Design review of a nanobody against a Paenibacillus sigma-70 factor

The binder covered a mostly helical surface of the target, a sigma-70 family RNA polymerase sigma factor from Paenibacillus. Aromatic and aliphatic side chains lay there among charged and polar ones.

Target sequence: MQGIDLIPWLQKLREGDEEAFRYVYDATVQDVYRIVALLIPRGQDIEDIMNEVYIQLWTSIANYDPERPFRYWLHGIVVRQVQDWKRKMWRKFRLFERHTLLEVKEEAPGTDRYALMNETGEEMRKILQRLSYKLRIVIVLRYYHEYSIAEIAQLLNLPEGTVKSRHHLALKELRKYSLFLSEDKGGDCFVH

Starting nanobody (VHH): ELQLVESGGGLVQAGGSLTVSCAASGRTSDIKLMGWSRQAPGKERELVAGIVGLGFTKYADTVKGRFTISRDNAKNTLYLQMNSLKPEDTAMYYCAASTEPVSGFTFDYWGQGTQVTVSG

All structures and outcomes here came from computation, and no affinity was measured. Numbering is sequential along each chain rather than by an antibody scheme. Each variant was built on and compared with the baseline, meaning the best design so far.

The first variant combined G53M and L54Y in CDR2 with S103T in CDR3. Binder G53 had grazed target E18, F21 and W58, L54 had rested against target F21 and R22, and S103 had brushed target T59. My read of the prediction was a large loss in affinity. No reliable binding pose emerged. Methionine may have crowded the space around the glycine, though its effect was not isolated.

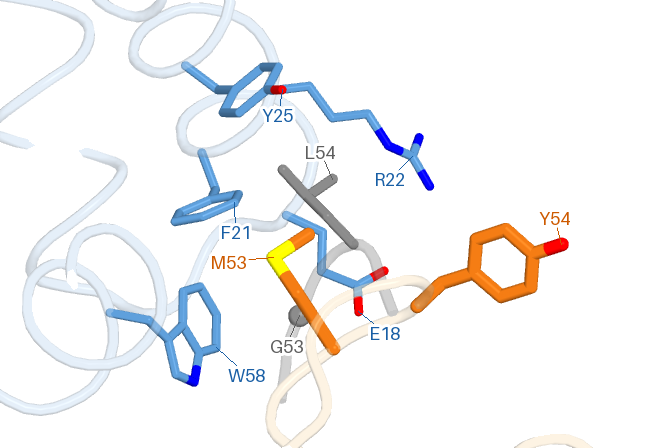
L54Y and G53M near target E18, F21, R22, Y25 and W58, with old side chains gray, new ones orange and target residues blue. In every panel, a dashed line is a polar contact in that particular model; a bond that most other predictions lack is treated as absent in the text.

Next came F56Y, T57S and P101G. Binder F56 had nestled among target F21, Y25, N51, Y54 and I55, while T57 and P101 had just reached target I55 and A62, respectively. These changes were expected to lower affinity sharply. The binder could not be placed with confidence, possibly because tyrosine brought a hydroxyl into a largely nonpolar site.

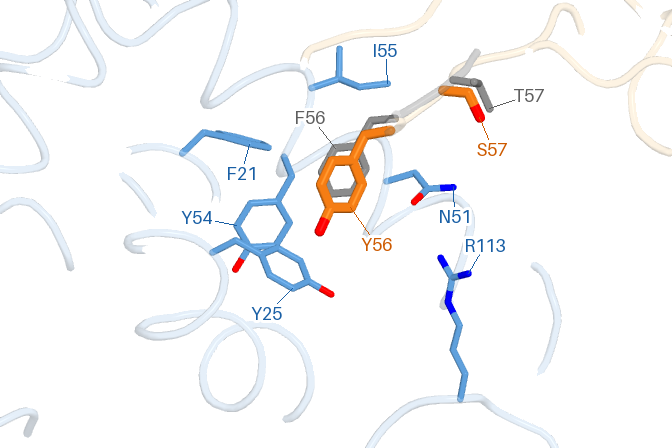
F56Y and T57S with target F21, Y25, N51, Y54 and I55.

G104N was tried alone, replacing a CDR3 glycine that had lightly touched target T59. Predicted affinity was about maintained, and the change was not kept. The asparagine found no lasting partner, which suggested that its amide added nothing to the interface.

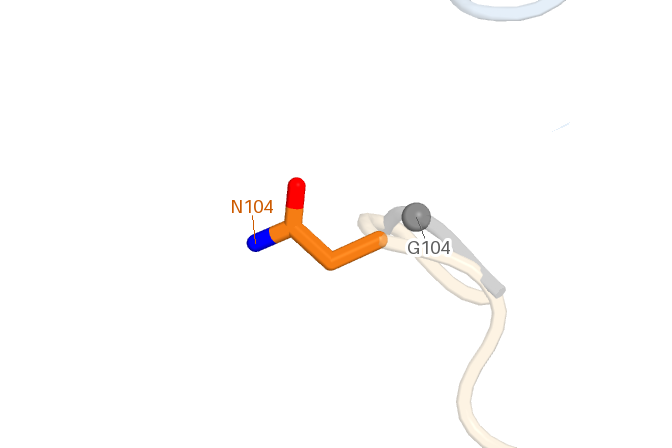
G104N, with no target residue near enough to draw.

G53L, P101A and V102I altered residues with only glancing contacts: G53 with target E18, F21 and W58, P101 with target A62, and V102 with target T59. I read the computed result as a probable steep loss in affinity. There was no dependable pose, and leucine, like methionine, may have been too large for position 53.

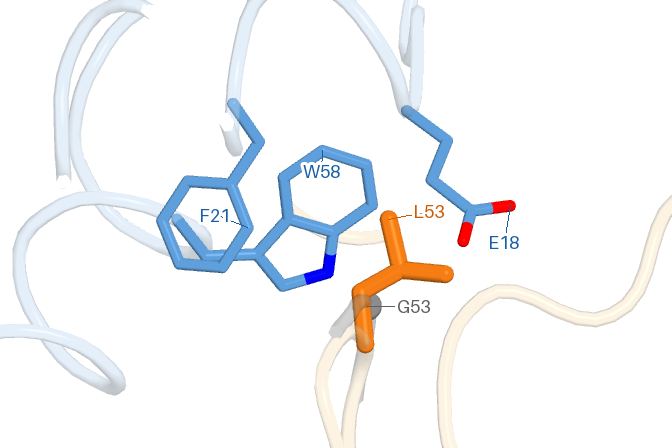
G53L beside target E18, F21 and W58.

Another variant carried L54F, F56P and S103D. Binder L54 and F56 had both leaned on target F21 and its neighbors, and S103 had skimmed target T59. The set was expected to leave affinity roughly intact and was not carried forward. P56 held target F21 and Y54 but gave up Y25, N51 and I55. Meanwhile F54 added target Y25, D103 hydrogen-bonded to target S60, and binder V52 picked up target F21. These gains plausibly offset the missing phenyl ring at 56.

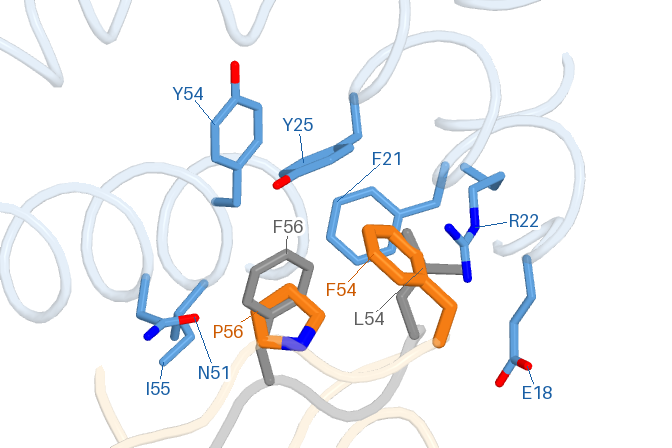
F56P and L54F among target F21, R22, Y25, N51, Y54 and I55.

L54F was then paired with F56N and P101S, replacing the same two residues over target F21 and the proline near target A62. Predicted affinity worsened greatly, and no convincing complex formed. A small polar amide was probably a poor substitute for phenylalanine among the target's aromatic rings.

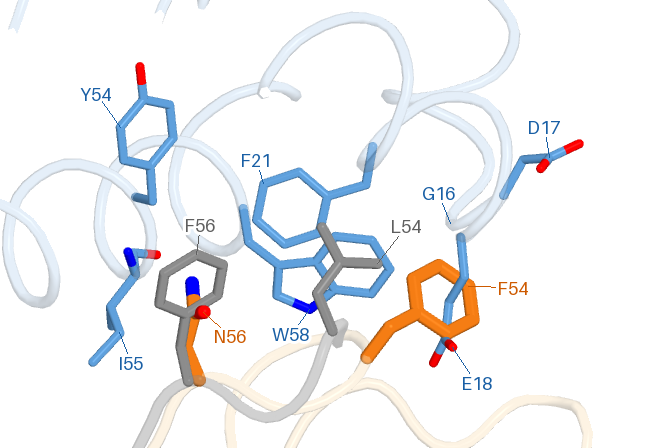
L54F and F56N laid onto the baseline pose, near target E18, F21, Y54, I55 and W58.

K32Y, K58S and G104S spanned all three CDRs. Binder K32 had made a backbone hydrogen bond to target W58, K58 had formed a salt bridge with target E52, and G104 had grazed target T59. The prediction read to me as a large loss in affinity. The pose was uncertain. Serine has neither the reach nor the charge to pair with E52 as lysine did, making K58S a reasonable suspect.

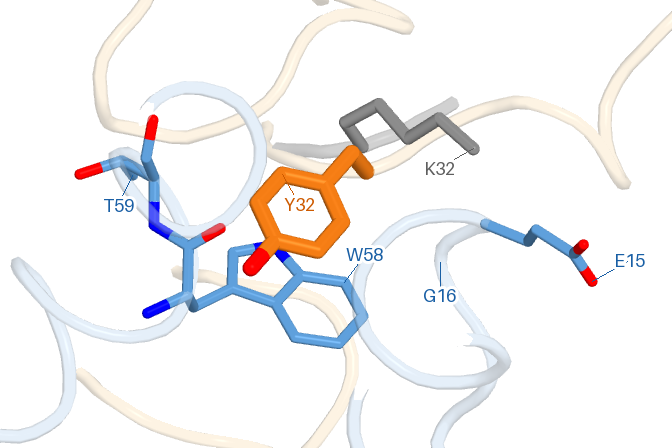
K32Y laid onto the baseline pose, beside target E15, G16, W58 and T59.

G53E, L54I and P101F followed. The glycine had sat near target E18, F21 and W58, the leucine against F21 and R22, and the proline by A62. The changes were expected to weaken binding severely. No trustworthy pose remained, perhaps because glutamate put both bulk and a like charge next to target E18.

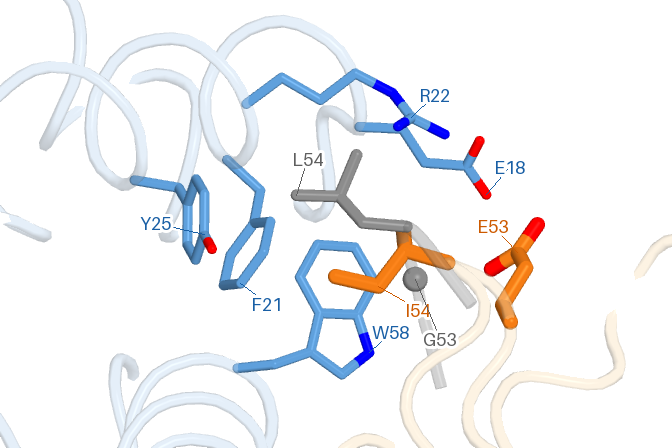
L54I and G53E with target E18, F21, R22, Y25 and W58.

G53D, L54W and F56L changed three CDR2 residues gathered around target F21. Computed affinity fell a long way, without a settled pose to inspect. Aspartate may have been repelled by target E18, and the other two changes may have spoiled the fit despite remaining hydrophobic.

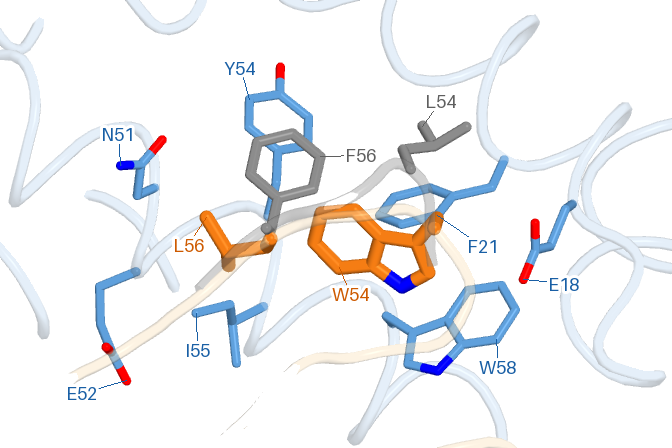
L54W and F56L laid onto the baseline pose, near target E18, F21, N51, Y54, I55 and W58.

The same trio around target F21 was changed by G53E, L54I and F56Q. My read was a probable large loss in modelled affinity. The model offered no firm placement, but an acid beside target E18 and a polar side chain in the aromatic site were both plausible costs.

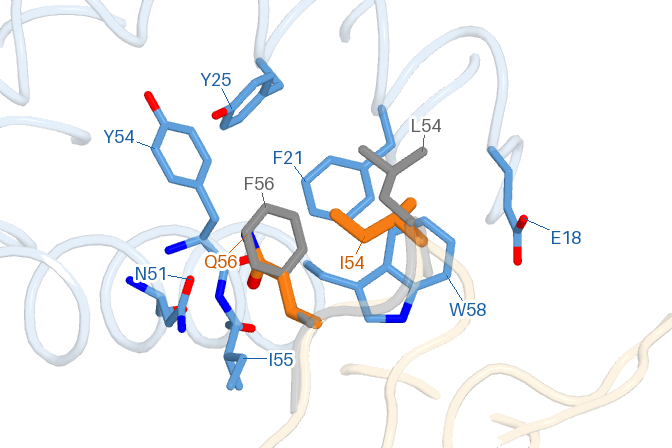
F56Q and L54I laid onto the baseline pose, near target F21, Y25, N51, Y54 and I55.

S103P replaced only the CDR3 serine that had brushed target T59. It was expected to raise affinity, and this variant became the baseline. P103 now sat firmly against T59. Its ring probably offered a better nonpolar surface to the threonine's methyl group, and it may also have steadied the loop.

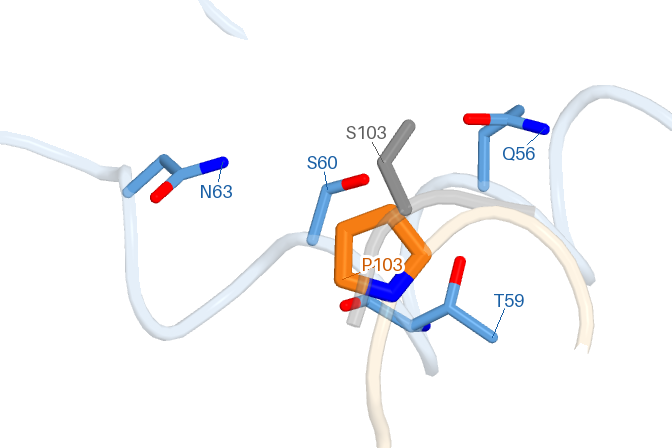
S103P beside target Q56, T59, S60 and N63.

Onto that baseline went F56Y, T57Y and V102Y. Binder F56 had occupied its site among target F21, Y25, N51, Y54 and I55, T57 had skimmed target N51 and I55, and V102 had just reached target T59. Predicted affinity worsened sharply, and the pose became unreliable. This second loss involving F56Y fitted a penalty for the hydroxyl, although two more bulky rings could also have been responsible.

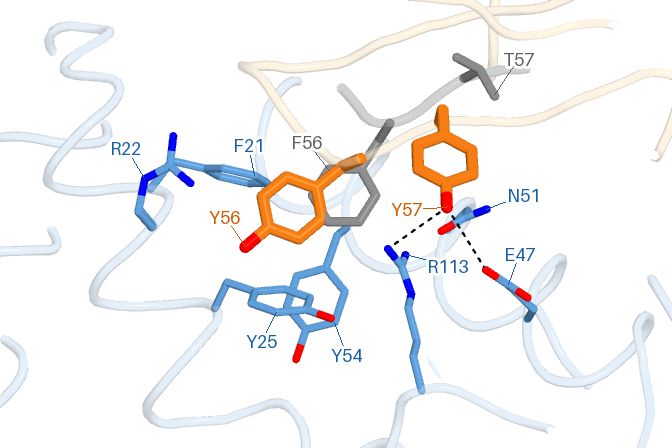
F56Y and T57Y with target F21, R22, Y25, N51 and Y54.

The next variant held K32Y, L33V and G53P. In the baseline, binder K32 had lain against target G16 and W58 and hydrogen-bonded to both, L33 had lacked a regular partner, and G53 had grazed target E18, F21 and W58. I read the prediction as a probable gain in affinity, and all three changes were carried forward.

Y32 rested on target W58, keeping its backbone hydrogen bond and adding one to that residue's backbone. V33 lightly touched W58, and P53 fitted closely against E18, F21 and W58. A salt bridge from binder D61 to target K88 was lost. Tighter enclosure of W58 probably outweighed that loss, with compact proline filling space that longer side chains could not use, but no single change could be credited.

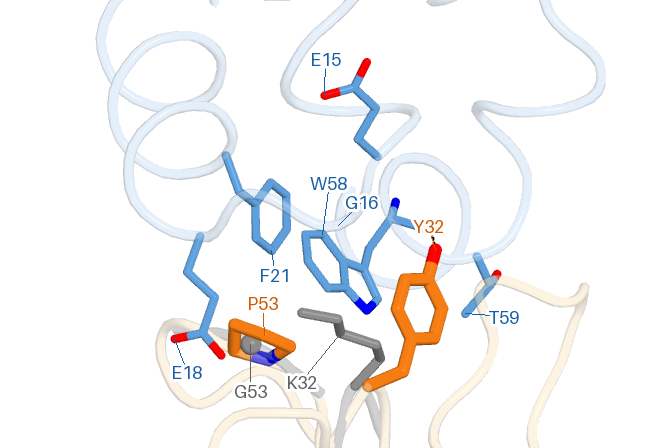
K32Y and G53P near target G16, E18, F21, W58 and T59.

Y32I, K58S and P101D replaced the tyrosine on target W58, the lysine paired with target E52, and a proline that by then had no consistent contact. They were expected to lower affinity greatly. No credible pose was found. Removing an aromatic contact and a salt bridge together was a likely cause, and K58S had now appeared in two large losses.

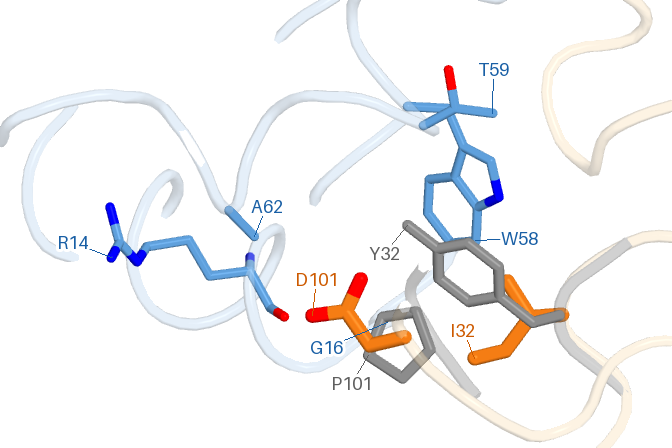
Y32I and P101D laid onto the baseline pose, near target R14, G16, W58, T59 and A62.

V52A shortened a CDR2 valine that had pressed against target I55 and W58. Predicted affinity worsened, so valine stayed. Alanine scarcely reached either residue, and a new backbone hydrogen bond from binder G104 to target T59 did not compensate. As a lone change, this was good evidence that the valine's two methyl groups supplied useful packing.

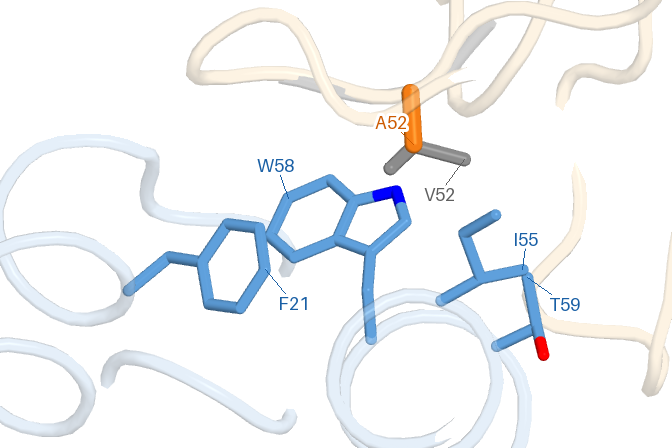
V52A with target F21, I55, W58 and T59.

K58R came with E100R and T106Q. Binder K58 had formed the salt bridge to target E52, while neither CDR3 residue had held a stable contact. My read was a probable gain in computed affinity, and all three entered the baseline. R58 kept the bridge and also lay against target E52 and I55, and binder G104 gained a backbone hydrogen bond to target T59. R100 and Q106 still lacked steady partners. Arginine's broader contact was the most visible explanation, though the other changes could have acted through charge or loop shape.

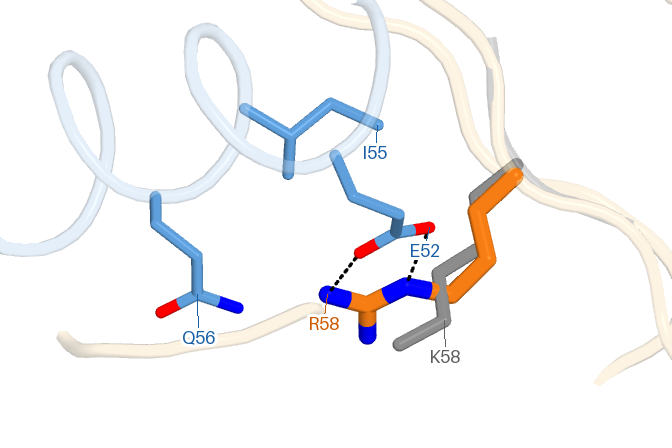
K58R beside target E52, I55 and Q56.

Y32K, V33A and P53F changed three residues surrounding target W58. Y32 had also contacted target G16, V33 had brushed target T59, and P53 had fitted against target E18 and F21. The set was expected to reduce affinity drastically and was not kept. With no secure pose, I could only infer that phenylalanine overfilled position 53 while the other changes thinned the packing around W58.

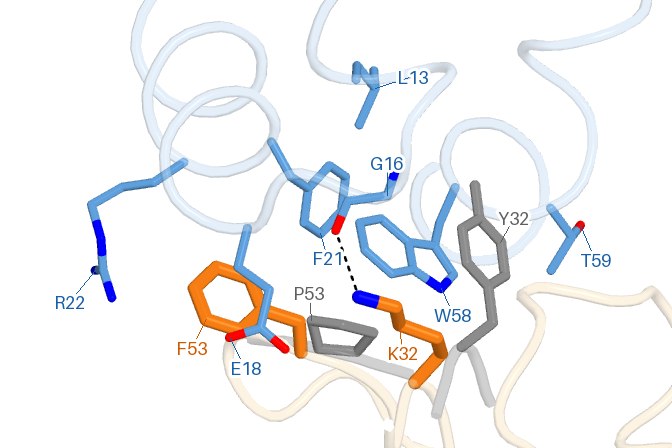
Y32K and P53F with target G16, E18, F21, R22, W58 and T59.

The best design overall carried K32Y, L33V, G53P, K58R, E100R, S103P and T106Q. It was predicted to bind far better than the starting nanobody, with a confidently modelled interface.

Final sequence: ELQLVESGGGLVQAGGSLTVSCAASGRTSDIYVMGWSRQAPGKERELVAGIVPLGFTRYADTVKGRFTISRDNAKNTLYLQMNSLKPEDTAMYYCAASTRPVPGFQFDYWGQGTQVTVSG

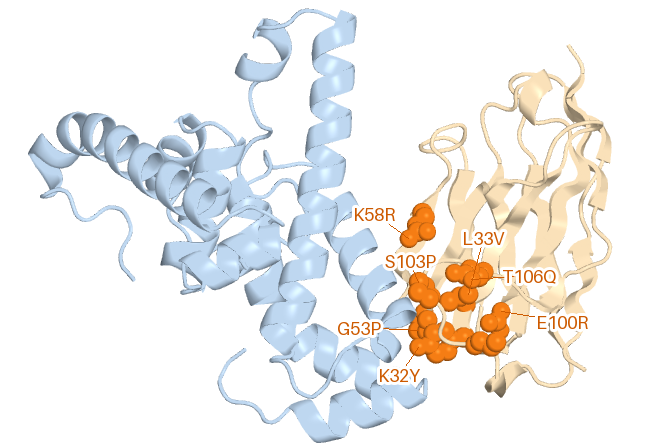
The whole final complex, with the target pale blue, the binder pale orange and side chains that differ from the start as orange spheres.

The predictions favored close hydrophobic cover of target F21, I55 and W58, mostly from CDR2. In the binder, that meant valine rather than alanine at 52, compact proline at 53, leucine at 54 and phenylalanine at 56, supported by tyrosine at 32 on target W58 and F105 on target I55. They also favored positive side chains facing the target's acids, with binder R58 at E52 and framework K64 at D48. Target T59 was best met by proline at binder position 103 and the backbone of G104.

The binder changes to avoid were long, bulky or acidic residues at 53, serine at 58, and tyrosine, leucine or polar amides at 56, although each was seen only alongside other changes. Loss of F56 was tolerated once, when proline replaced it and neighboring residues took up new contacts.